The binder covered a mostly helical surface of an XRE-family HTH domain transcriptional regulator from Micromonosporaceae, where nonpolar side chains lay among acidic ones beside a short loop. The starting design, an 81-residue minibinder, met this surface mainly through its second helix and N-terminus. All structures and binding outcomes below were computed, and none was measured.

Target sequence: MNFSPYVNRLWLAAAILDARKQAGYTTDRLSQETGIQRQKISHIETANRPVDPAAIRLILDALRVAAPSHTKIMQAAERAAAQGWWKRYDDEMGPRQAQTADLEAGAGTIFEYQPFLIPGLLQTPDFARARADAARTARSRRFSTARALEARKQRQAILSGPAATPYEVVIDETALRRRTVTAEVMHGQLEHLIDATLNLRAVTVRVLPLDAVLAERLQARSAFSYYTYSDPEDFEIVTVDTNIDDMILTDETKVGVYACLRSELQEDALSAADSLDLLAILAQELLTRR

Starting binder sequence: SRPVRISVFLAGEPLPPDTEEAVEANKQELKRLSRRDPAVHTLFIALARAAMEAPEGGSVSGTVEAEGRRLKIHAERLKPD

Predicted complex (target, then binder):
């Protein structure tokens, strides 16, 4: 799947609202002419519910939307209704990780900042297993660690092959030094970051060093991801990680704050080459630790 | 950026084949040697870094003694397909 159902749902909602307004329809009149409940029309225009392409077609016909707009809107409706591979992993991924997989599936580029954790797109199976086991008591009774690892591997597939998504991550040196897993697991994780740097053409791994000078910086207070899209049109979306929920930001002013944070991180982080050197030092230190 | 291929082999022998199987086997051997021998690790990273900064198709090499053998490490910045 090379599109985001969620991004298509957002675009569709705006497109339907605009088409109704341009036709001079109230939601009442549109409801009466289509037989679609007013509340369902409101949910469509606010992107609050799963998309039904049949309902969208009825709306477009009532509003007399002509080609090429009719074709473009129906394509977005079909894409918004599509179910991605993450649907099979409801117990392991939950809504947060499913939303992340959705956003990643359609992204033109991905930037990520990680102050405390290894990015999920670059976690080894052993690292992911250790973290999933540590979180087990907060999870569904039907949770399977093996299935969680399968889902992560499938999510990571966006980084390989001829259509690989450009992905840049700035990992805080703190996240690389914190003892969140055993030394053996972290050593394998550091080896994988080195491998990704060398072997994955779409992947750029950079480290924000502990001695970076941040005195005049805004400073990110949380992990975040910055997504760009060009289909159905140019979009930028930011997600901000918290322990409970992720924020999804589409507002231009809020996204602009994170564009500035991204630019500052890109200025202050080590180059990919200098980051490779630091990763190698950290990997060697783990082999000699007491 | 362009991938960097790293190969480890006996000094004086030809570069290993670039089949998927040979490339993977070579990656695993390099990891094994690097984990056990700091000199291999240091040379591997130095060559990898140099190749990352090289022009496309550029390569760098060095030698190291490990496990009673004289080994060559070769790092190449791959060209586009």
């Amino acid at each position: 799947m090379n599109f985001s159902p969620y991004v298509n749902r957002l675009w569709l909602a705006a497109a339907i609202l605009d088409a109704r307004k341009q036709a001079g329809y109230t939601t009442d009149r549109l409801s009466q002419e289509t037989g679609i409940q007013r509340q369902k029309i409101s949910h469509i225009e606010t992107a609050n519910r799963p998309v039904d392409p049949a309902a969208i077609r009825l709306i477009l016909d009532a509003l007399r939307v002509a080609a090429p707009s009719h074709t473009k809107i129906m394509q977005a409706a079909e894409r918004a209704a599509a179910q991605g591979w993450w649907k099979r992993y409801d117990d392991e991924m939950g809504p947060r990780q499913a939303q992340t997989a959705d956003l990643e599936a359609g992204a033109g580029t991905i930037f990520e900042y990680q102050p405390f954790l290894i990015p999920g797109l670059l976690q080894t199976p052993d690292f992911a297993r250790a973290r999933a086991d540590a979180a087990r008591t907060a999870r569904s009774r039907r949770f399977s660690t093996a299935r969680a690892l399968e889902a992560r591997k499938q999510r990571q597939a966006i980084l390989s092959g001829p259509a690989a998504t450009p992905y840049e991550v700035v990992i805080d040196e703190t996240a690389l030094r914190r003892r969140t897993v055993t030394a053996e697991v972290m050593h394998g994780q550091l080896e994988h970051l080195i491998d990704a740097t060398l072997n994955l053409r779409a992947v750029t791994v950079r480290v924000l060093p502990l001695d970076a000078v941040l005195a005049e910086r805004l400073q990110a207070r949380s992990a975040f991801s910055y997504y760009t899209y060009s289909d159905p049109e140019d979009f930028e979306i930011v997600t901000v990680d918290t322990n409970i929920d992720d924020m999804i930001l589409t507002d231009e002013t809020k996204v602009g704050v994170y564009a500035c944070l991204r630019s500052e991180l890109q200025e202050d982080a080590l180059s990919a080459a200098d980051s490779l050197d630091l990763l190698a030092i950290l990997a060697q230190e783990l082999l000699t630790r007491r | 950026s362009r991938p960097v291929r790293i190969s480890v082999f006996l000094a004086g022998e030809p570069l290993p084949p670039d089949t998927e199987e040979a490339v993977e086997a070579n990656k695993q051997e390099l990891k094994r040697l690097s984990r056990r021998d700091p000199a291999v690790h240091t040379l591997f990273i130095a060559l990898a870094r140099a190749a990352m900064e090289a022009p496309e198709g550029g390569s760098v090499s060095g030698t190291v003694e490990a496990e009673g053998r004289r080994l060559k490490i070769h790092a190449e910045r791959l060209k586009p397909d």

## Lysine 27 to leucine

Lys27, in the binder's first helix, grazed target Asn199. The model suggested that leucine here left affinity about where it was, and the starting design was retained. Leu27 was just as peripheral, so it probably had little surface to bury.

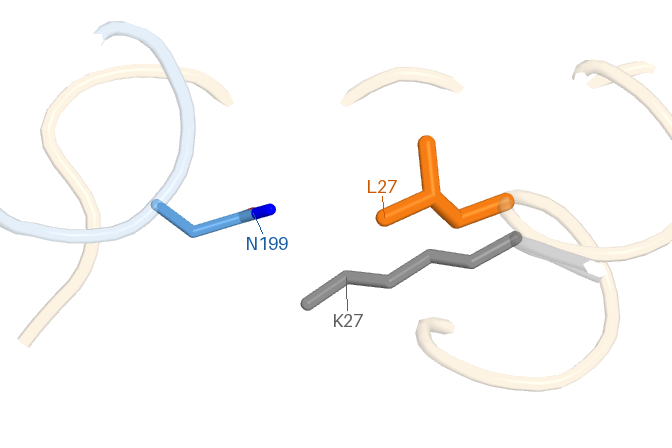
Lysine 27 to leucine near target Asn199, with the old side chain gray, the new one orange and target residues blue. Throughout, dashed lines are the polar contacts of just the one model drawn; the text follows the consensus of the predictions, so the two can differ.

## Isoleucine 45 to aspartate

Ile45, in the binder's second helix, rested against target Ile194 and Ala280. In the aspartate mutant, predicted binding was far weaker than in the best design so far. No reliable pose emerged, plausibly because burying a carboxylate against nonpolar residues costs hydration without compensation.

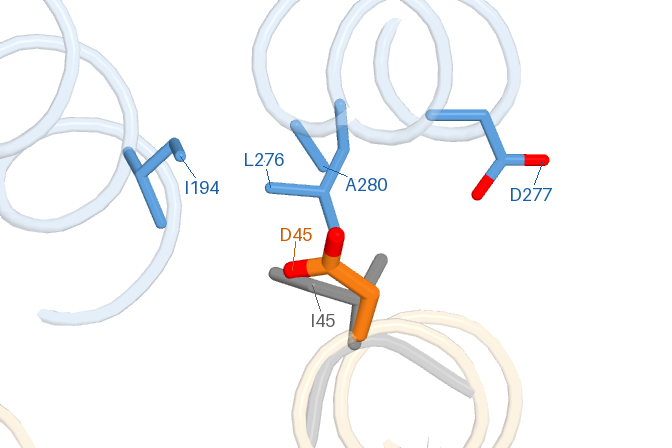
Isoleucine 45 to aspartate, overlaid on the earlier pose, with target Ile194, Leu276, Asp277 and Ala280.

## Histidine 41 to phenylalanine

Binder His41 lay against target Ala280 and Gln284 and hydrogen-bonded to the Ala280 backbone. Phenylalanine was flagged as a possible affinity gain, and this mutant became the best design so far. Phe41 gave up the hydrogen bond but kept the packing and reached target Ile194. Binder Ile45 also gained contact with target Leu276, and binder Lys31 with target Glu191. Nonpolar coverage apparently outweighed the lost bond.

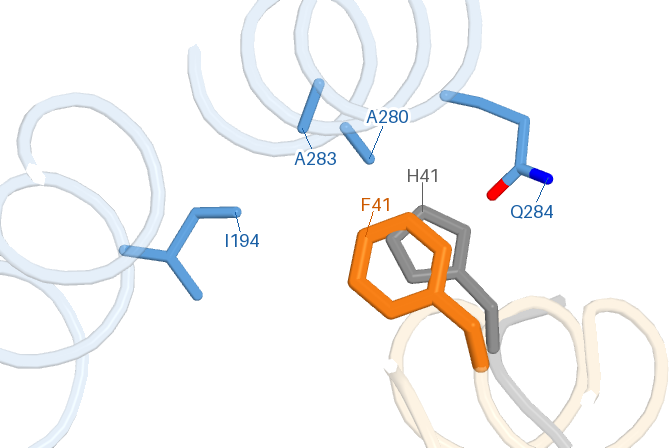
Histidine 41 to phenylalanine, with target Ile194, Ala280, Ala283 and Gln284.

## Lysine 27 to arginine

Binder Lys27, which only brushed target Asn199, was changed to arginine. This mutant would be expected to bind about as tightly as the best design so far, and it was not adopted. Arg27 formed a salt bridge with target Asp195 and a hydrogen bond to Asn199. These may have done little more than replace interactions with water.

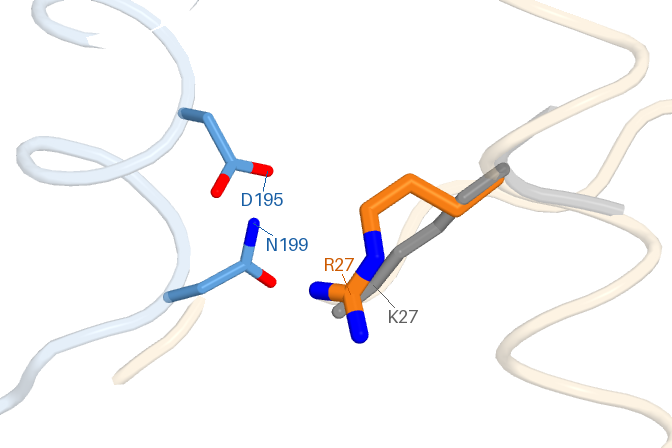
Lysine 27 to arginine, with target Asp195 and Asn199.

## Alanine 48 to threonine

Ala48, in the binder's second helix, sat against target Leu198. The model suggested that threonine lowered affinity sharply. Thr48 touched target Leu198 and Leu276, but binder Phe41 lost target Ile194, Lys31 lost target Glu191, and the N-terminal contacts rearranged. The larger, branched side chain probably disturbed the seating of the helix.

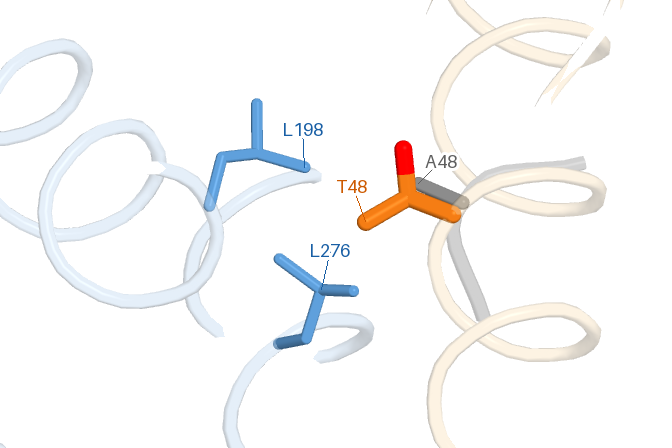
Alanine 48 to threonine, with target Leu198 and Leu276.

## Alanine 48 to tyrosine

Tyrosine next replaced the methyl side chain of binder Ala48 beside target Leu198. Predicted binding was much weaker than in the best design so far. The binder could not be placed with confidence, consistent with too little room for a ring.

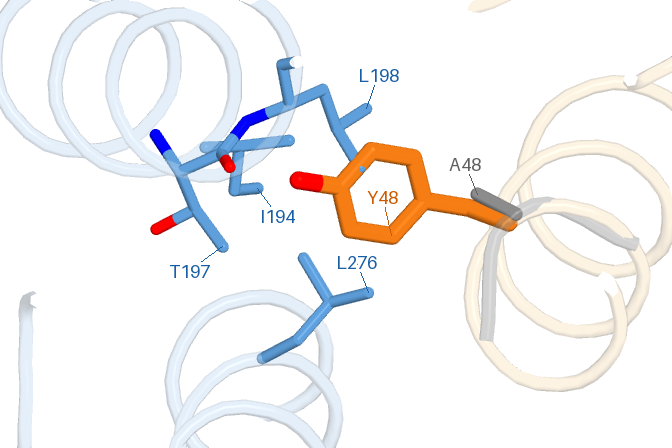
Alanine 48 to tyrosine, overlaid on the earlier pose, with target Ile194, Thr197, Leu198 and Leu276.

## Methionine 52 to asparagine

Binder Met52 spanned target Thr197, Leu198, Ala272 and Ala273. Asparagine was flagged as a possible large loss of affinity. Asn52 made no lasting contact, and binder Phe41 and Ile45 lost part of their packing, although Lys27 paired with target Asp195. A short, polar amide probably could not fill the space that methionine occupied.

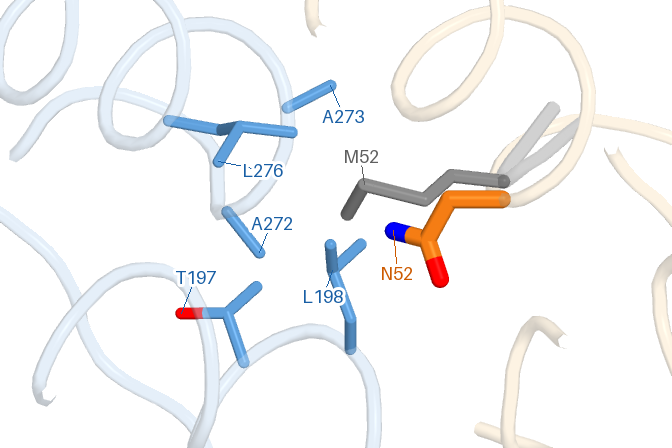
Methionine 52 to asparagine, with target Thr197, Leu198, Ala272, Ala273 and Leu276.

## Alanine 48 to aspartate

Binder Ala48, in contact with target Leu198, was changed to aspartate. This mutant would be expected to bind far more weakly than the best design so far. It gave no dependable pose. Added bulk was common to all the substitutions here, and a charge beside leucine probably compounded it.

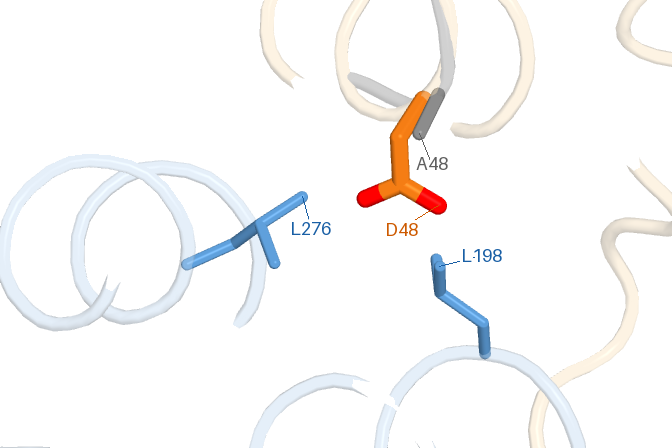
Alanine 48 to aspartate, overlaid on the earlier pose, with target Leu198 and Leu276.

## Phenylalanine 41 to asparagine

Binder Phe41 covered target Ile194, Ala280 and Gln284. The model suggested that asparagine left affinity much lower than before. Asn41 only skimmed Gln284, and binder Ile45 lost target Leu276. Together with the histidine comparison, this implied that the site favored a large, nonpolar ring.

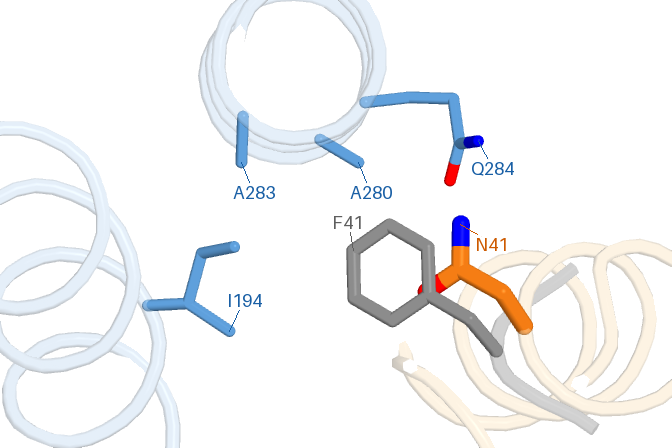
Phenylalanine 41 to asparagine, with target Ile194, Ala280, Ala283 and Gln284.

## Phenylalanine 44 to methionine

Phe44, in the binder's second helix, leaned on target Leu198. In the methionine mutant, computed binding was far weaker than in the best design so far. Met44 held no consistent contact with the target. Hydrophobicity alone seemed insufficient, perhaps because a flexible chain lacks the ring's broad, rigid face.

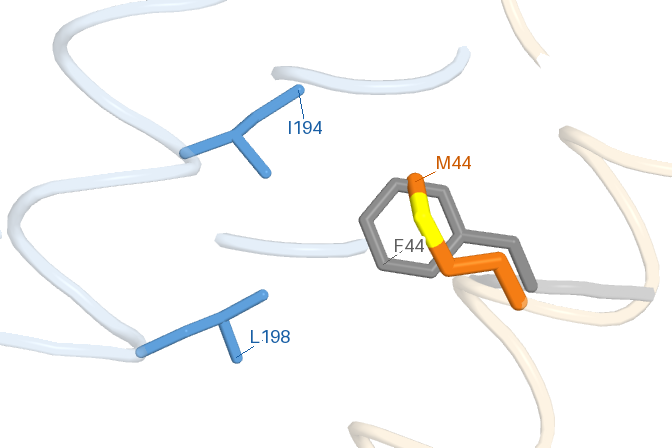
Phenylalanine 44 to methionine, with target Ile194 and Leu198.

## Phenylalanine 44 to asparagine

Binder Phe44, the ring against target Leu198, was changed to asparagine. The mutation was flagged as a possible steep drop in affinity. Asn44 did not stay in touch with the target, while binder Phe41 lost target Ile194 and Ile45 lost target Leu276. The ring may therefore also have supported its neighbors' packing.

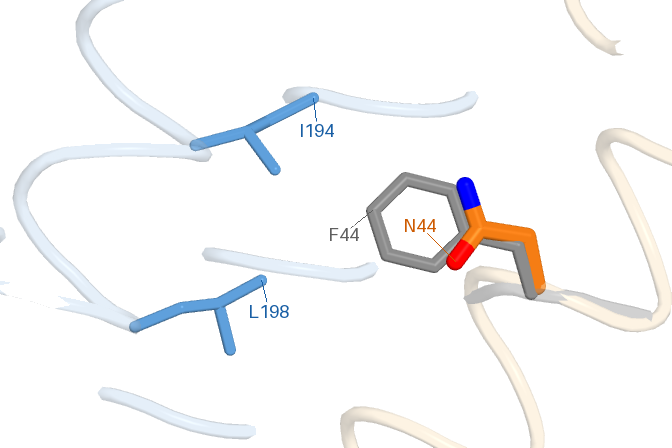
Phenylalanine 44 to asparagine, with target Ile194 and Leu198.

## Arginine 49 to glutamine

Binder Arg49 lay along target Ala273 and formed salt bridges with Asp274 and Asp277. The glutamine mutant would be expected to bind much more weakly than the best design so far. Gln49 hydrogen-bonded to Asp274 and the Ala273 backbone, but the salt bridges were gone, and binder Glu53 came close to the like-charged Asp274. Neutral hydrogen bonds apparently could not replace a positive charge at this acidic patch.

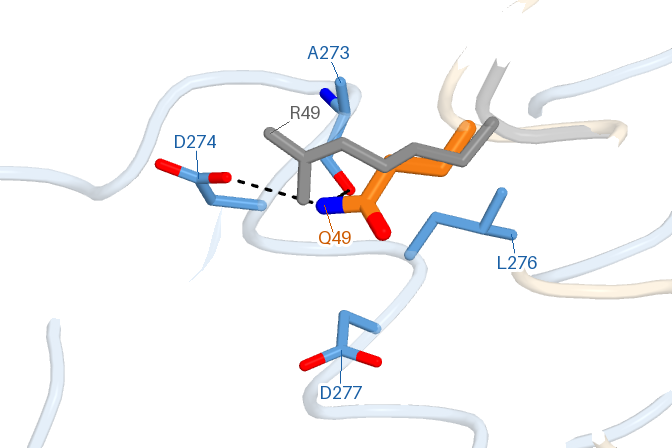
Arginine 49 to glutamine, with target Ala273, Asp274, Leu276 and Asp277.

## Proline 3 to valine

Pro3, in the binder's N-terminal loop, touched target Asn199 and Arg201. The model suggested that valine raised affinity, and the mutation was carried forward alongside Phe41. Val3 packed against target Leu198 and Arg201 and formed a main-chain hydrogen bond with Leu198. Binder Ser1 and Arg2 gained hydrogen bonds to Arg201. Valine has the backbone NH that proline lacks and favors extended conformations, which probably helped this segment align with the target.

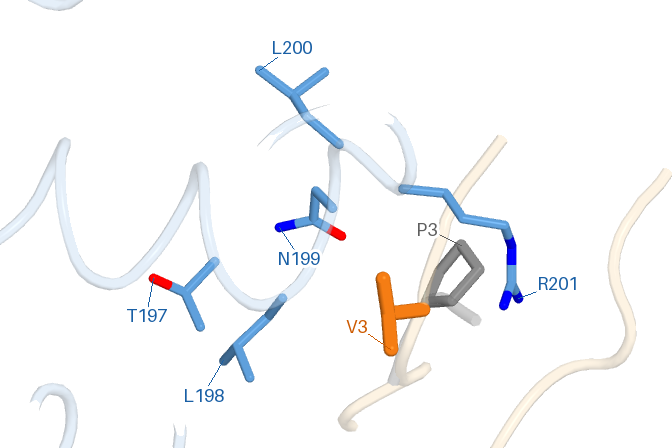
Proline 3 to valine, with target Thr197, Leu198, Asn199, Leu200 and Arg201.

## Phenylalanine 44 to tryptophan

Binder Phe44, packed against target Leu198, was changed to tryptophan. Predicted binding was weaker than in the best design so far, which was retained. Trp44 made only glancing contact with target Ile194 and Leu198, and binder Lys31 lost target Glu191. The penalty was milder than with methionine or asparagine, suggesting that an aromatic ring helped but the larger indole fitted less well.

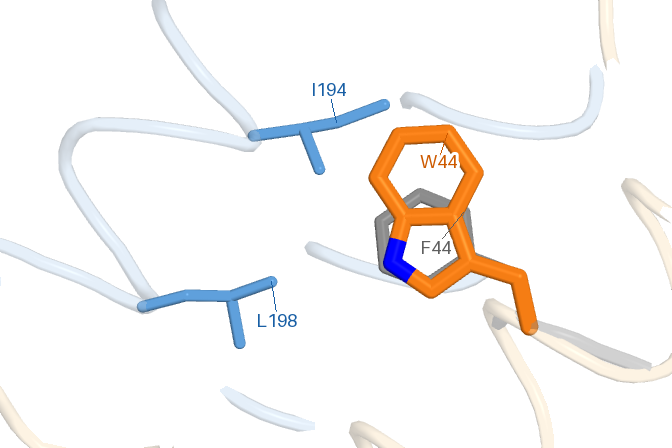
Phenylalanine 44 to tryptophan, with target Ile194 and Leu198.

## The resulting design and the target's preferences

The best design overall combined histidine 41 to phenylalanine with proline 3 to valine. Its interface was modelled confidently, and it was predicted to bind far more strongly than the starting design.

Final binder sequence: SRVVRISVFLAGEPLPPDTEEAVEANKQELKRLSRRDPAVFTLFIALARAAMEAPEGGSVSGTVEAEGRRLKIHAERLKPD

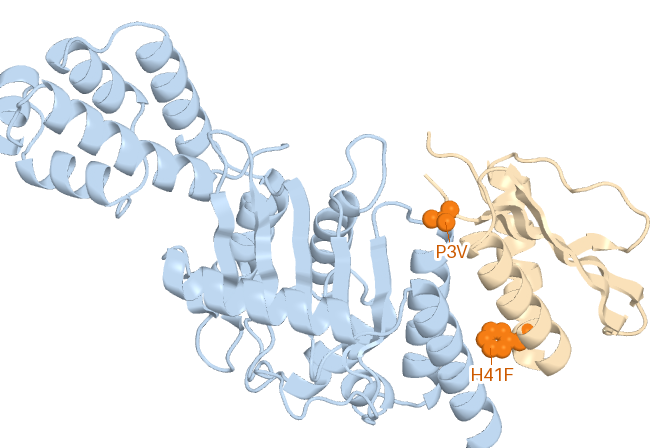
The final complex, with the target pale blue, the binder pale orange and the side chains that differ from the start as orange spheres.

The predictions favored a closely fitted nonpolar face on the binder's second helix, covering target Ile194, Leu198, Leu276 and Ala280. That face called for phenylalanine at binder positions 41 and 44, a hydrophobic residue such as isoleucine at 45, a small alanine at 48 and a long, nonpolar methionine at 52. They also favored arginine at 49, opposite target Asp274 and Asp277, and valine at 3, with its backbone free to pair with target Leu198. Binder position 27 tolerated both leucine and arginine without a predicted gain. The changes to avoid were short polar or acidic residues on the nonpolar face, added bulk at 48, a flexible or oversized side chain at 44, and loss of the positive charge at 49.